Fitting an antibody to a Myb-like domain

How does a binder hold a surface that is part grease and part charge? The target here, a Myb-like domain-containing protein from Emiliania huxleyi, presents helices and a short loop where nonpolar side chains sit among arginines. Covering the former is attractive, but burying an arginine without a polar partner is costly.

The target sequence: MSWSAEEDEVIVTAVRELGPRWCAVAARLPSRTDQAIRNRWNRLQQRARVQARQAHNMQAMMHSAAGLVGGIGQPGLHT

The starting antibody Fv: VH: QVQLKQSGPGLVQPSQSLSITCTVSGFSLSDYAFHWVRQSPGKGLEWLGVIFIKGSTEYNTPFTSRLSINKDNSKSQVFFKMNSLQSNDTAIYYCAREYPTLYIYTDYWGQGTLVTVSA VL: DILLTQSPVILSVSPGERVSFSCRASQSIDDFLHWYQQRTNGSPRLLIKYASELSSGIPSRFSGSGSGTDFTLSINSVESEDIADYYCQQIYSYPRTFGAGTKLELK

Modelled complex:
Amino acid sequence: MSWSAEEDEVIVTAVRELGPRWCAVAARLPSRTDQAIRNRWNRLQQRARVQARQAHNMQAMMHSAAGLVGGIGQPGLHT
Amino acid sequence: QVQLKQSGPGLVQPSQSLSITCTVSGFSLSDYAFHWVRQSPGKGLEWLGVIFIKGSTEYNTPFTSRLSINKDNSKSQVFFKMNSLQSNDTAIYYCAREYPTLYIYTDYWGQGTLVTVSA
Amino acid sequence: DILLTQSPVILSVSPGERVSFSCRASQSIDDFLHWYQQRTNGSPRLLIKYASELSSGIPSRFSGSGSGTDFTLSINSVESEDIADYYCQQIYSYPRTFGAGTKLELK
Repeated sequence: MSWSAEEDEVIVTAVRELGPRWCAVAARLPSRTDQAIRNRWNRLQQRARVQARQAHNMQAMMHSAAGLVGGIGQPGLHT
Repeated sequence: QVQLKQSGPGLVQPSQSLSITCTVSGFSLSDYAFHWVRQSPGKGLEWLGVIFIKGSTEYNTPFTSRLSINKDNSKSQVFFKMNSLQSNDTAIYYCAREYPTLYIYTDYWGQGTLVTVSA
Repeated sequence: DILLTQSPVILSVSPGERVSFSCRASQSIDDFLHWYQQRTNGSPRLLIKYASELSSGIPSRFSGSGSGTDFTLSINSVESEDIADYYCQQIYSYPRTFGAGTKLELK
């Protein structure tokens, strides 16, 4: 059974408000088990960290490229 | 300008209570969770508990009967209270800020409060 | 509770040397591990998030690797300001737990 964006938002909001108390979170998602909710939370956390890591790496790469000496400014020169 | 400023050091008699206030500035207290951690020679760094945005708490099991964490958003203060202190509770106590998103870490810590329980 | 075992207890190195710190978890914690630096009389300072991501403002000579149970923090060229205690922390489950630390000192 796939997870909807609405269900994901319920999990994120509940953990923010109540902490990772899976019984209490499950009361907001009666069609899902405590274990399924915990597993989905872990996947959401990992996805968010990967996205943040990718954005950070892109900015670091752009700053290195922008640091070229003189007027050369060629992107491939520093990657 | 994010700051977590803890109330000063304390000398506590055995069986007495410890109270520490963590006063925050540079951000809204209502947007963050706060952890308490202590550091002692005997047990090193030890997580004590957390208070979440809406005021619910989670405590490390050995402390559930004697630890209370509260906050007052209007005063930008987080309160730590622990009862029935003994000599092995001598430690430096820290508050730490956690942004409660899916990307979880404690980025700012208070300066620490040395608490000495007299023998 | 998840036990984190750090080794060695003390690292003695000369400036400019590469050094590595070990942290082992008693069960898999995926990459839910942070590293902290603590200088004498200072508060813990977040160095590495989620095993491998540098925290804001941390010099690039620091790096982290690992997942599951075995984790490594490295400094590729030690500087005098790096003299401190280093701790790992798991955030996989509550209670959050820390390793006992590794002391870095200069020869």

Every structure and binding outcome here is a prediction from modeled complexes, not a measurement. H: and L: mark the antibody's heavy and light chains, each numbered sequentially, and target residues have no prefix.

At the start, CDR-H2 lies along Arg16 through Arg21, CDR-H3 reaches the nonpolar patch around Val12 and Trp41, and light-chain carboxylates pair with Arg49 and Arg53. Each variant is built on and compared with the working design, the best so far.

The first variant puts tryptophan in place of H:Phe52, lysine in place of H:Ile53 and phenylalanine in place of H:Leu102. Predicted affinity decreases. The original residues cover the Leu18 to Pro20 stretch, Arg16 and the nonpolar patch, respectively. The variant has no reliable modeled position, so its contacts cannot identify a cause.

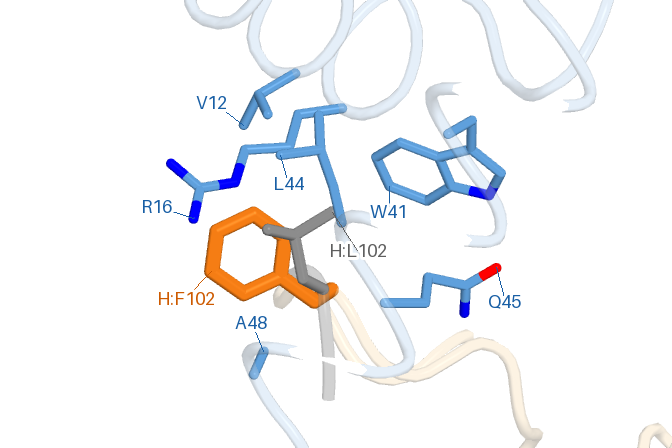
Phenylalanine in place of H:Leu102 near Val12, Trp41 and Leu44, with the old side chain gray, the new one orange and target residues blue. Throughout, dashed lines are the polar contacts of just the one model drawn; some don't hold up in repeat predictions, and the text doesn't count them.

Tryptophan in place of H:Phe52, threonine in place of H:Ile53 and aspartate in place of H:Glu58 together increase predicted affinity. The larger ring still covers Leu18, Gly19 and Pro20, and the shorter acid keeps the Arg21 salt bridge. Where isoleucine only leaned on Arg16, threonine hydrogen-bonds to its backbone, perhaps outweighing bonds lost from H:Ser56 and L:Tyr50. This becomes the working design.

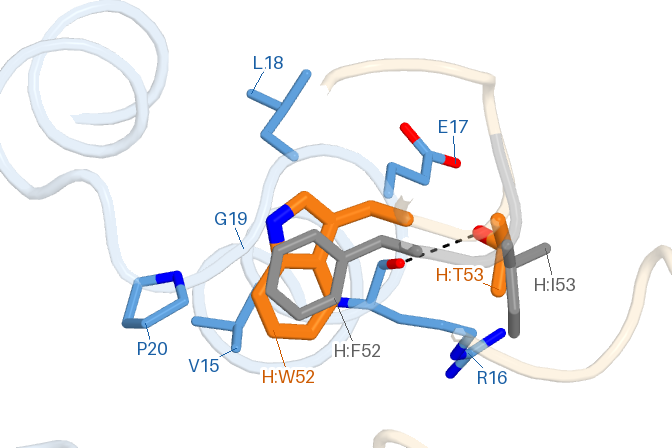
Tryptophan in place of H:Phe52 and threonine in place of H:Ile53, beside Arg16 through Pro20.

With leucine in place of H:Ser56 and threonine in place of H:Asp58, the next variant scores below the working design. Leucine meets Leu18 as serine did, but neutral threonine only grazes Arg21. The lost salt bridge is the likely cost.

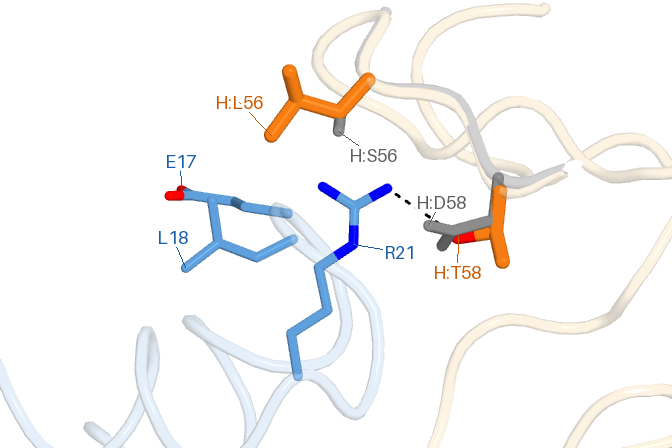
Leucine in place of H:Ser56 and threonine in place of H:Asp58 near Leu18 and Arg21, with the old binder laid onto the new pose.

Methionine in place of H:Tyr108, glutamine in place of L:Tyr50 and serine in place of L:Glu53 are expected to reduce affinity. Glutamine trades the ring's contact with Arg49 for a hydrogen bond to Gln45, while the other positions make little contact before or after. The binder also shifts, blurring the cause.

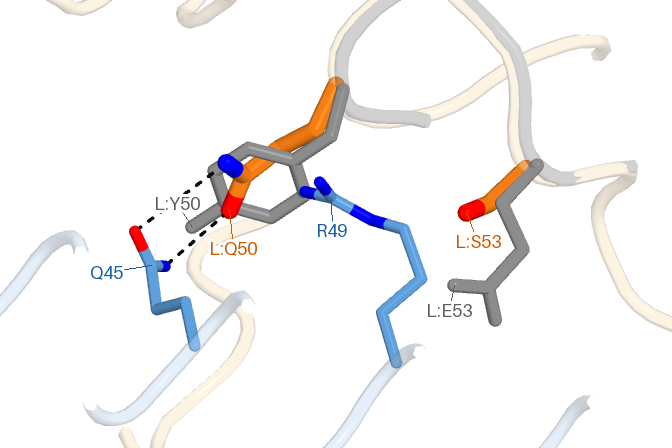
Glutamine in place of L:Tyr50 and serine in place of L:Glu53 near Gln45 and Arg49, with the old binder laid onto the new pose.

Serine in place of H:Tyr99, glutamate in place of H:Tyr103 and tryptophan in place of L:Phe32 leave predicted affinity about the same. Serine loses contact with Gly76, glutamate stays against Arg49, and tryptophan keeps Gln45 but leaves Arg49. New hydrogen bonds to Arg16 and Glu17 elsewhere may compensate. The mutations are not kept.

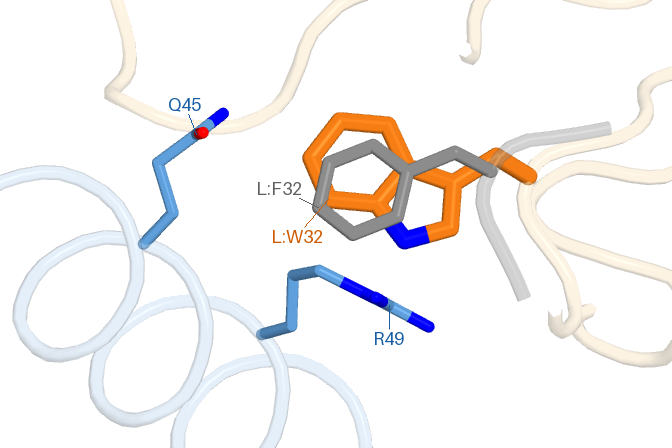
Tryptophan in place of L:Phe32, with Gln45 and Arg49.

Next come aspartate in place of both H:Lys54 and H:Ser56, and methionine in place of L:Tyr94. Predicted affinity decreases sharply. The old residues touch Glu17, Leu18 and Pro20, and the new ones cannot be placed with confidence. Acids this close to Glu17 could plausibly repel it.

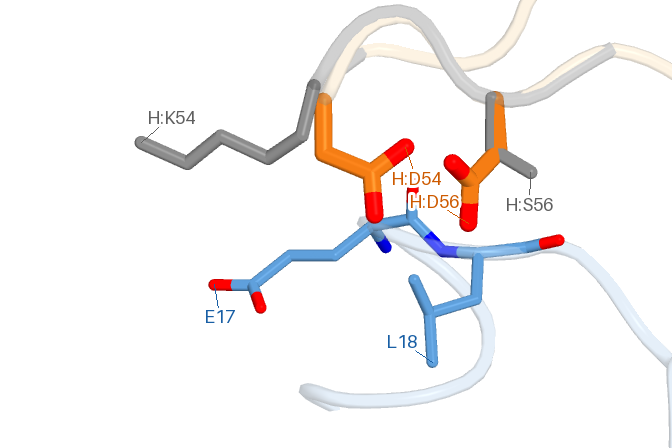
Aspartate in place of H:Lys54 and H:Ser56 near Glu17 and Leu18, with the variant laid onto the earlier design's pose.

Histidine in place of H:Thr101, aspartate in place of H:Tyr103 and valine in place of L:Tyr94 are predicted to destabilize the complex. Histidine, like threonine, only brushes the nonpolar patch. Aspartate nearly loses Arg49 and valine lets go of Pro20, suggesting both are too short. L:Glu53 gains a salt bridge to Arg49, apparently not enough to compensate.

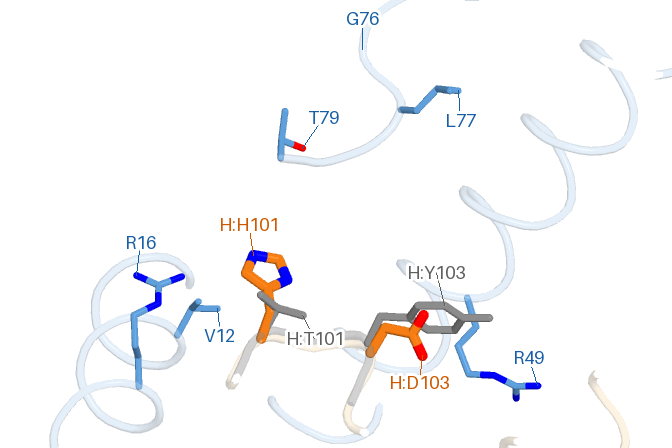
Histidine in place of H:Thr101 and aspartate in place of H:Tyr103, with Val12, Arg16 and Arg49.

Leucine in place of H:Lys54, phenylalanine in place of H:Pro100 and proline in place of H:Ile104 are predicted to stabilize the complex. Leucine stays against Glu17 and adds a bond between their backbones. Position 100 trades Arg16 for Val15, Pro20 and Trp41, plausibly burying more nonpolar surface, though position 104 gives up Trp41. H:Tyr99 now hydrogen-bonds to Arg16, and H:Ser56 to the Leu18 backbone. All three mutations are carried forward.

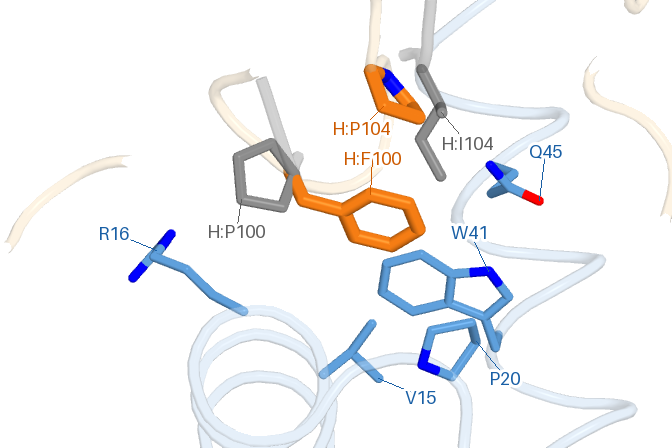
Phenylalanine in place of H:Pro100 and proline in place of H:Ile104, with Val15, Pro20, Trp41 and Gln45.

Glutamine in place of L:Phe32 and tyrosine in place of L:Leu54 make little difference to predicted affinity. Contacts with Gln45 and Arg49 vanish, as does the H:Tyr99 bond to Arg16, while the tyrosine newly engages His56. These changes may cancel, and the working design stands.

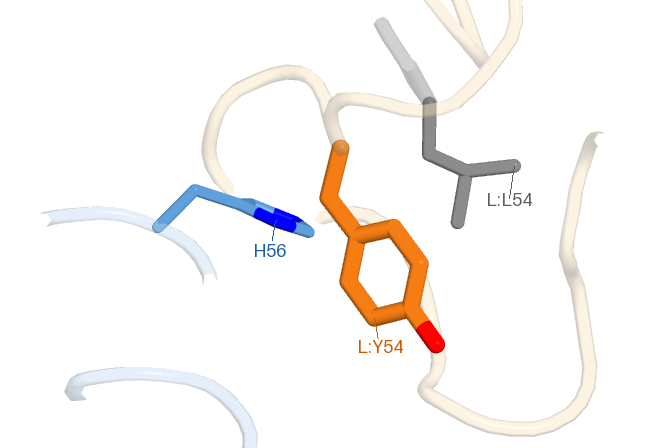
Tyrosine in place of L:Leu54, beside His56.

A variant with histidine in place of H:Leu54 and aspartate in place of H:Thr57 scores below the working design. Both positions keep their backbone hydrogen bonds, to Glu17 and Arg21 respectively. H:Tyr99 loses its bond to Arg16, but the previous variant tolerated that, so the contacts leave this drop unexplained.

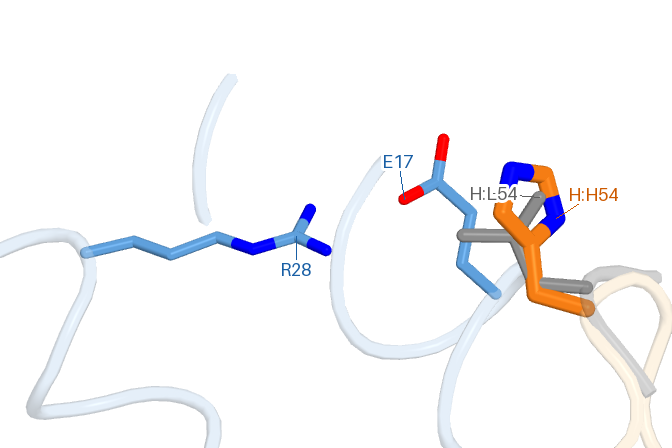
Histidine in place of H:Leu54, with Glu17 and Arg28.

Lysine in place of H:Thr53, valine in place of H:Phe100 and phenylalanine in place of L:Tyr94 are expected to reduce affinity greatly. Lysine touches Arg16 and Glu17 but lacks threonine's hydrogen bond. Valine keeps Val15 and exchanges Pro20 and Trp41 for Arg16, while the light-chain ring stays on Pro20. The binder shifts, perhaps because it has lost an anchor.

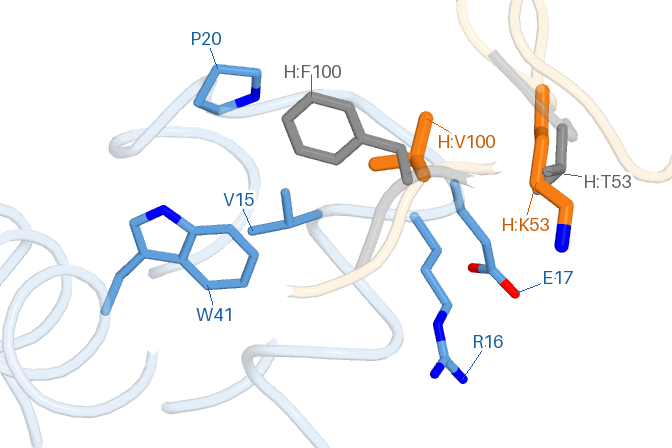
Valine in place of H:Phe100 and lysine in place of H:Thr53, with Val15, Arg16, Glu17 and Trp41.

With leucine in place of H:Thr53, asparagine in place of H:Phe100 and phenylalanine in place of H:Leu102, predicted affinity decreases steeply. Leucine has no hydroxyl to offer the Arg16 backbone, and polar asparagine makes no lasting contact. Those losses seem the likelier causes, since position 102 keeps most of its neighbors. The binder shifts, and H:Tyr99 leaves Arg16.

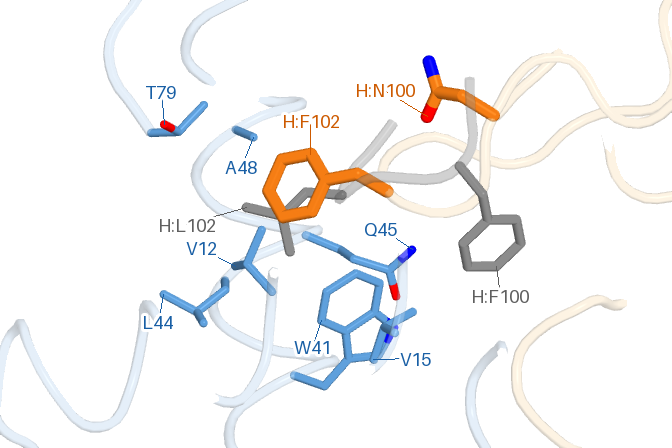
Phenylalanine in place of H:Leu102 and asparagine in place of H:Phe100, with Val12, Val15, Trp41 and Leu44.

Isoleucine in place of H:Phe100 and phenylalanine in place of H:Leu102 are expected to enhance affinity. Isoleucine leaves Pro20 and Trp41 but lies against Val15 and Arg16, bonding to the latter through its own backbone. The ring at 102 covers Val12, Trp41, Leu44 and Gln45, and H:Tyr103 takes over Ala48. H:Thr53 gains a backbone bond to Arg16 as H:Tyr99 loses its hydrogen bond there. Moving the ring along the loop may fit the patch better, and the pair joins the working design.

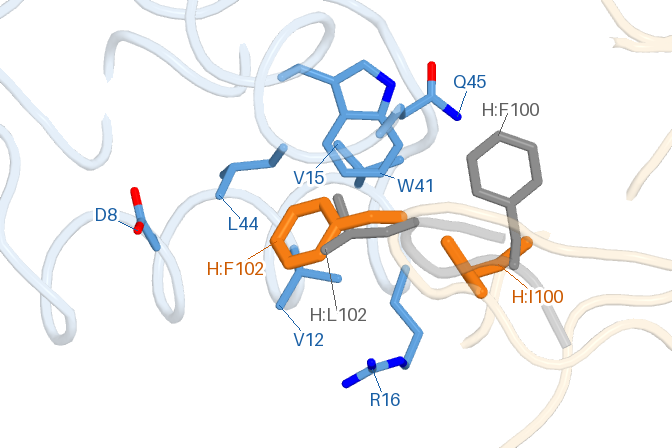
Phenylalanine in place of H:Leu102 and isoleucine in place of H:Phe100, with Val12, Val15, Arg16 and Trp41.

Lysine in place of H:Thr53 with phenylalanine in place of H:Ile100 scores far below the working design. Both replaced residues hydrogen-bond to Arg16, so its hold may be disrupted, but the modeled complex is too uncertain to show this.

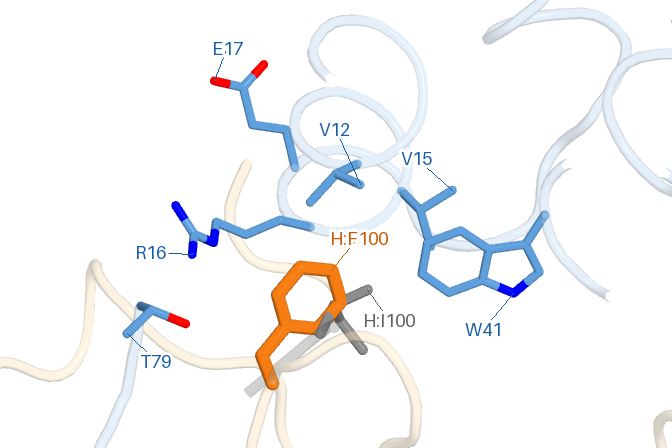
Phenylalanine in place of H:Ile100, near Val15, Arg16 and Trp41.

Lysine in place of H:Thr53 with phenylalanine in place of L:Tyr50 is predicted to destabilize the complex severely. Again no dependable arrangement emerges. The light-chain mutation removes just a hydroxyl from a ring lying against Arg49, so suspicion falls on the lysine, which swaps a small hydrogen-bonding group for a positive charge beside Arg16.

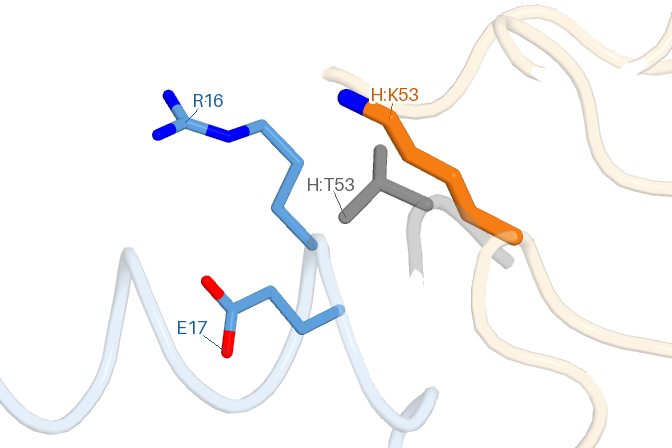
Lysine in place of H:Thr53, with Arg16 and Glu17.

Combining lysine in place of H:Thr53 with phenylalanine in place of both H:Ile100 and L:Tyr50 decreases predicted affinity by a wide margin. In a shifted complex, position 53 moves from Arg16 to Glu17, position 100 trades Arg16 for Pro20, and the light-chain ring only skims Arg49 and Arg53. New bonds from H:Tyr103 to the Ala48 and Arg49 backbones apparently cannot make up the loss.

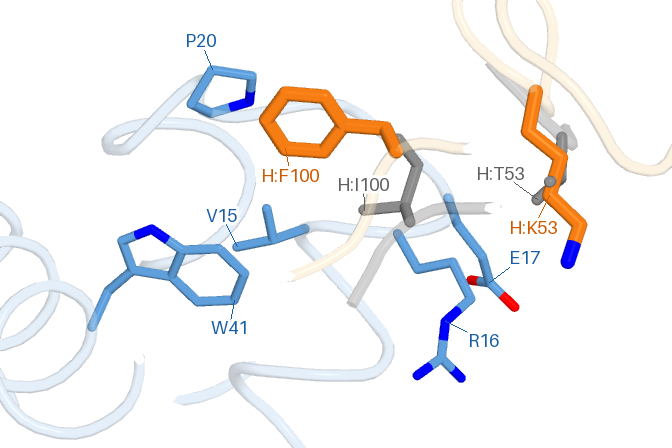
Phenylalanine in place of H:Ile100 and lysine in place of H:Thr53, with Val15, Arg16, Glu17 and Pro20.

The best design overall therefore carries H:Trp52, H:Thr53, H:Leu54, H:Asp58, H:Ile100, H:Phe102 and H:Pro104, with the light chain unchanged. Its predicted affinity is far above the start's, and its modeled interface is moderately confident.

The final sequence: VH: QVQLKQSGPGLVQPSQSLSITCTVSGFSLSDYAFHWVRQSPGKGLEWLGVIWTLGSTDYNTPFTSRLSINKDNSKSQVFFKMNSLQSNDTAIYYCAREYITFYPYTDYWGQGTLVTVSA VL: DILLTQSPVILSVSPGERVSFSCRASQSIDDFLHWYQQRTNGSPRLLIKYASELSSGIPSRFSGSGSGTDFTLSINSVESEDIADYYCQQIYSYPRTFGAGTKLELK

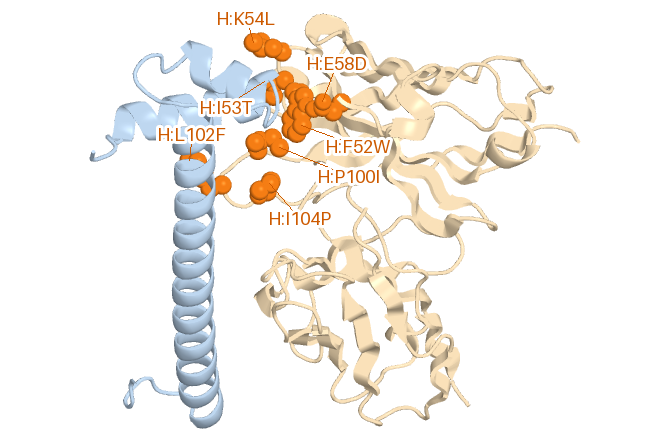
The final complex, with the target pale blue, the binder pale orange and side chains that differ from the start as orange spheres.

Because mutations always come in groups, the lessons for single positions are inferences. The predictions favor a CDR-H2 that hydrogen-bonds to the target backbone from Arg16 to Leu18, with threonine at H:53, leucine at H:54 and serine at H:56, plus an aromatic at H:52 over Pro20 and an acid at H:58 for Arg21. In CDR-H3 they favor nonpolar bulk, best as isoleucine at H:100 against Val15 and phenylalanine at H:102 against Val12, Trp41 and Leu44. H:Tyr103 and L:Tyr50 flank Arg49, and L:Asp31, never varied, pairs with Arg49 and Arg53. L:32 appears more forgiving.

Above all, the predictions argue against lysine at H:53, since every variant carrying it scores lower. They also disfavor acids beside Glu17, a neutral residue at H:58, a polar one at H:100, and short side chains that retreat from Arg49 or Pro20.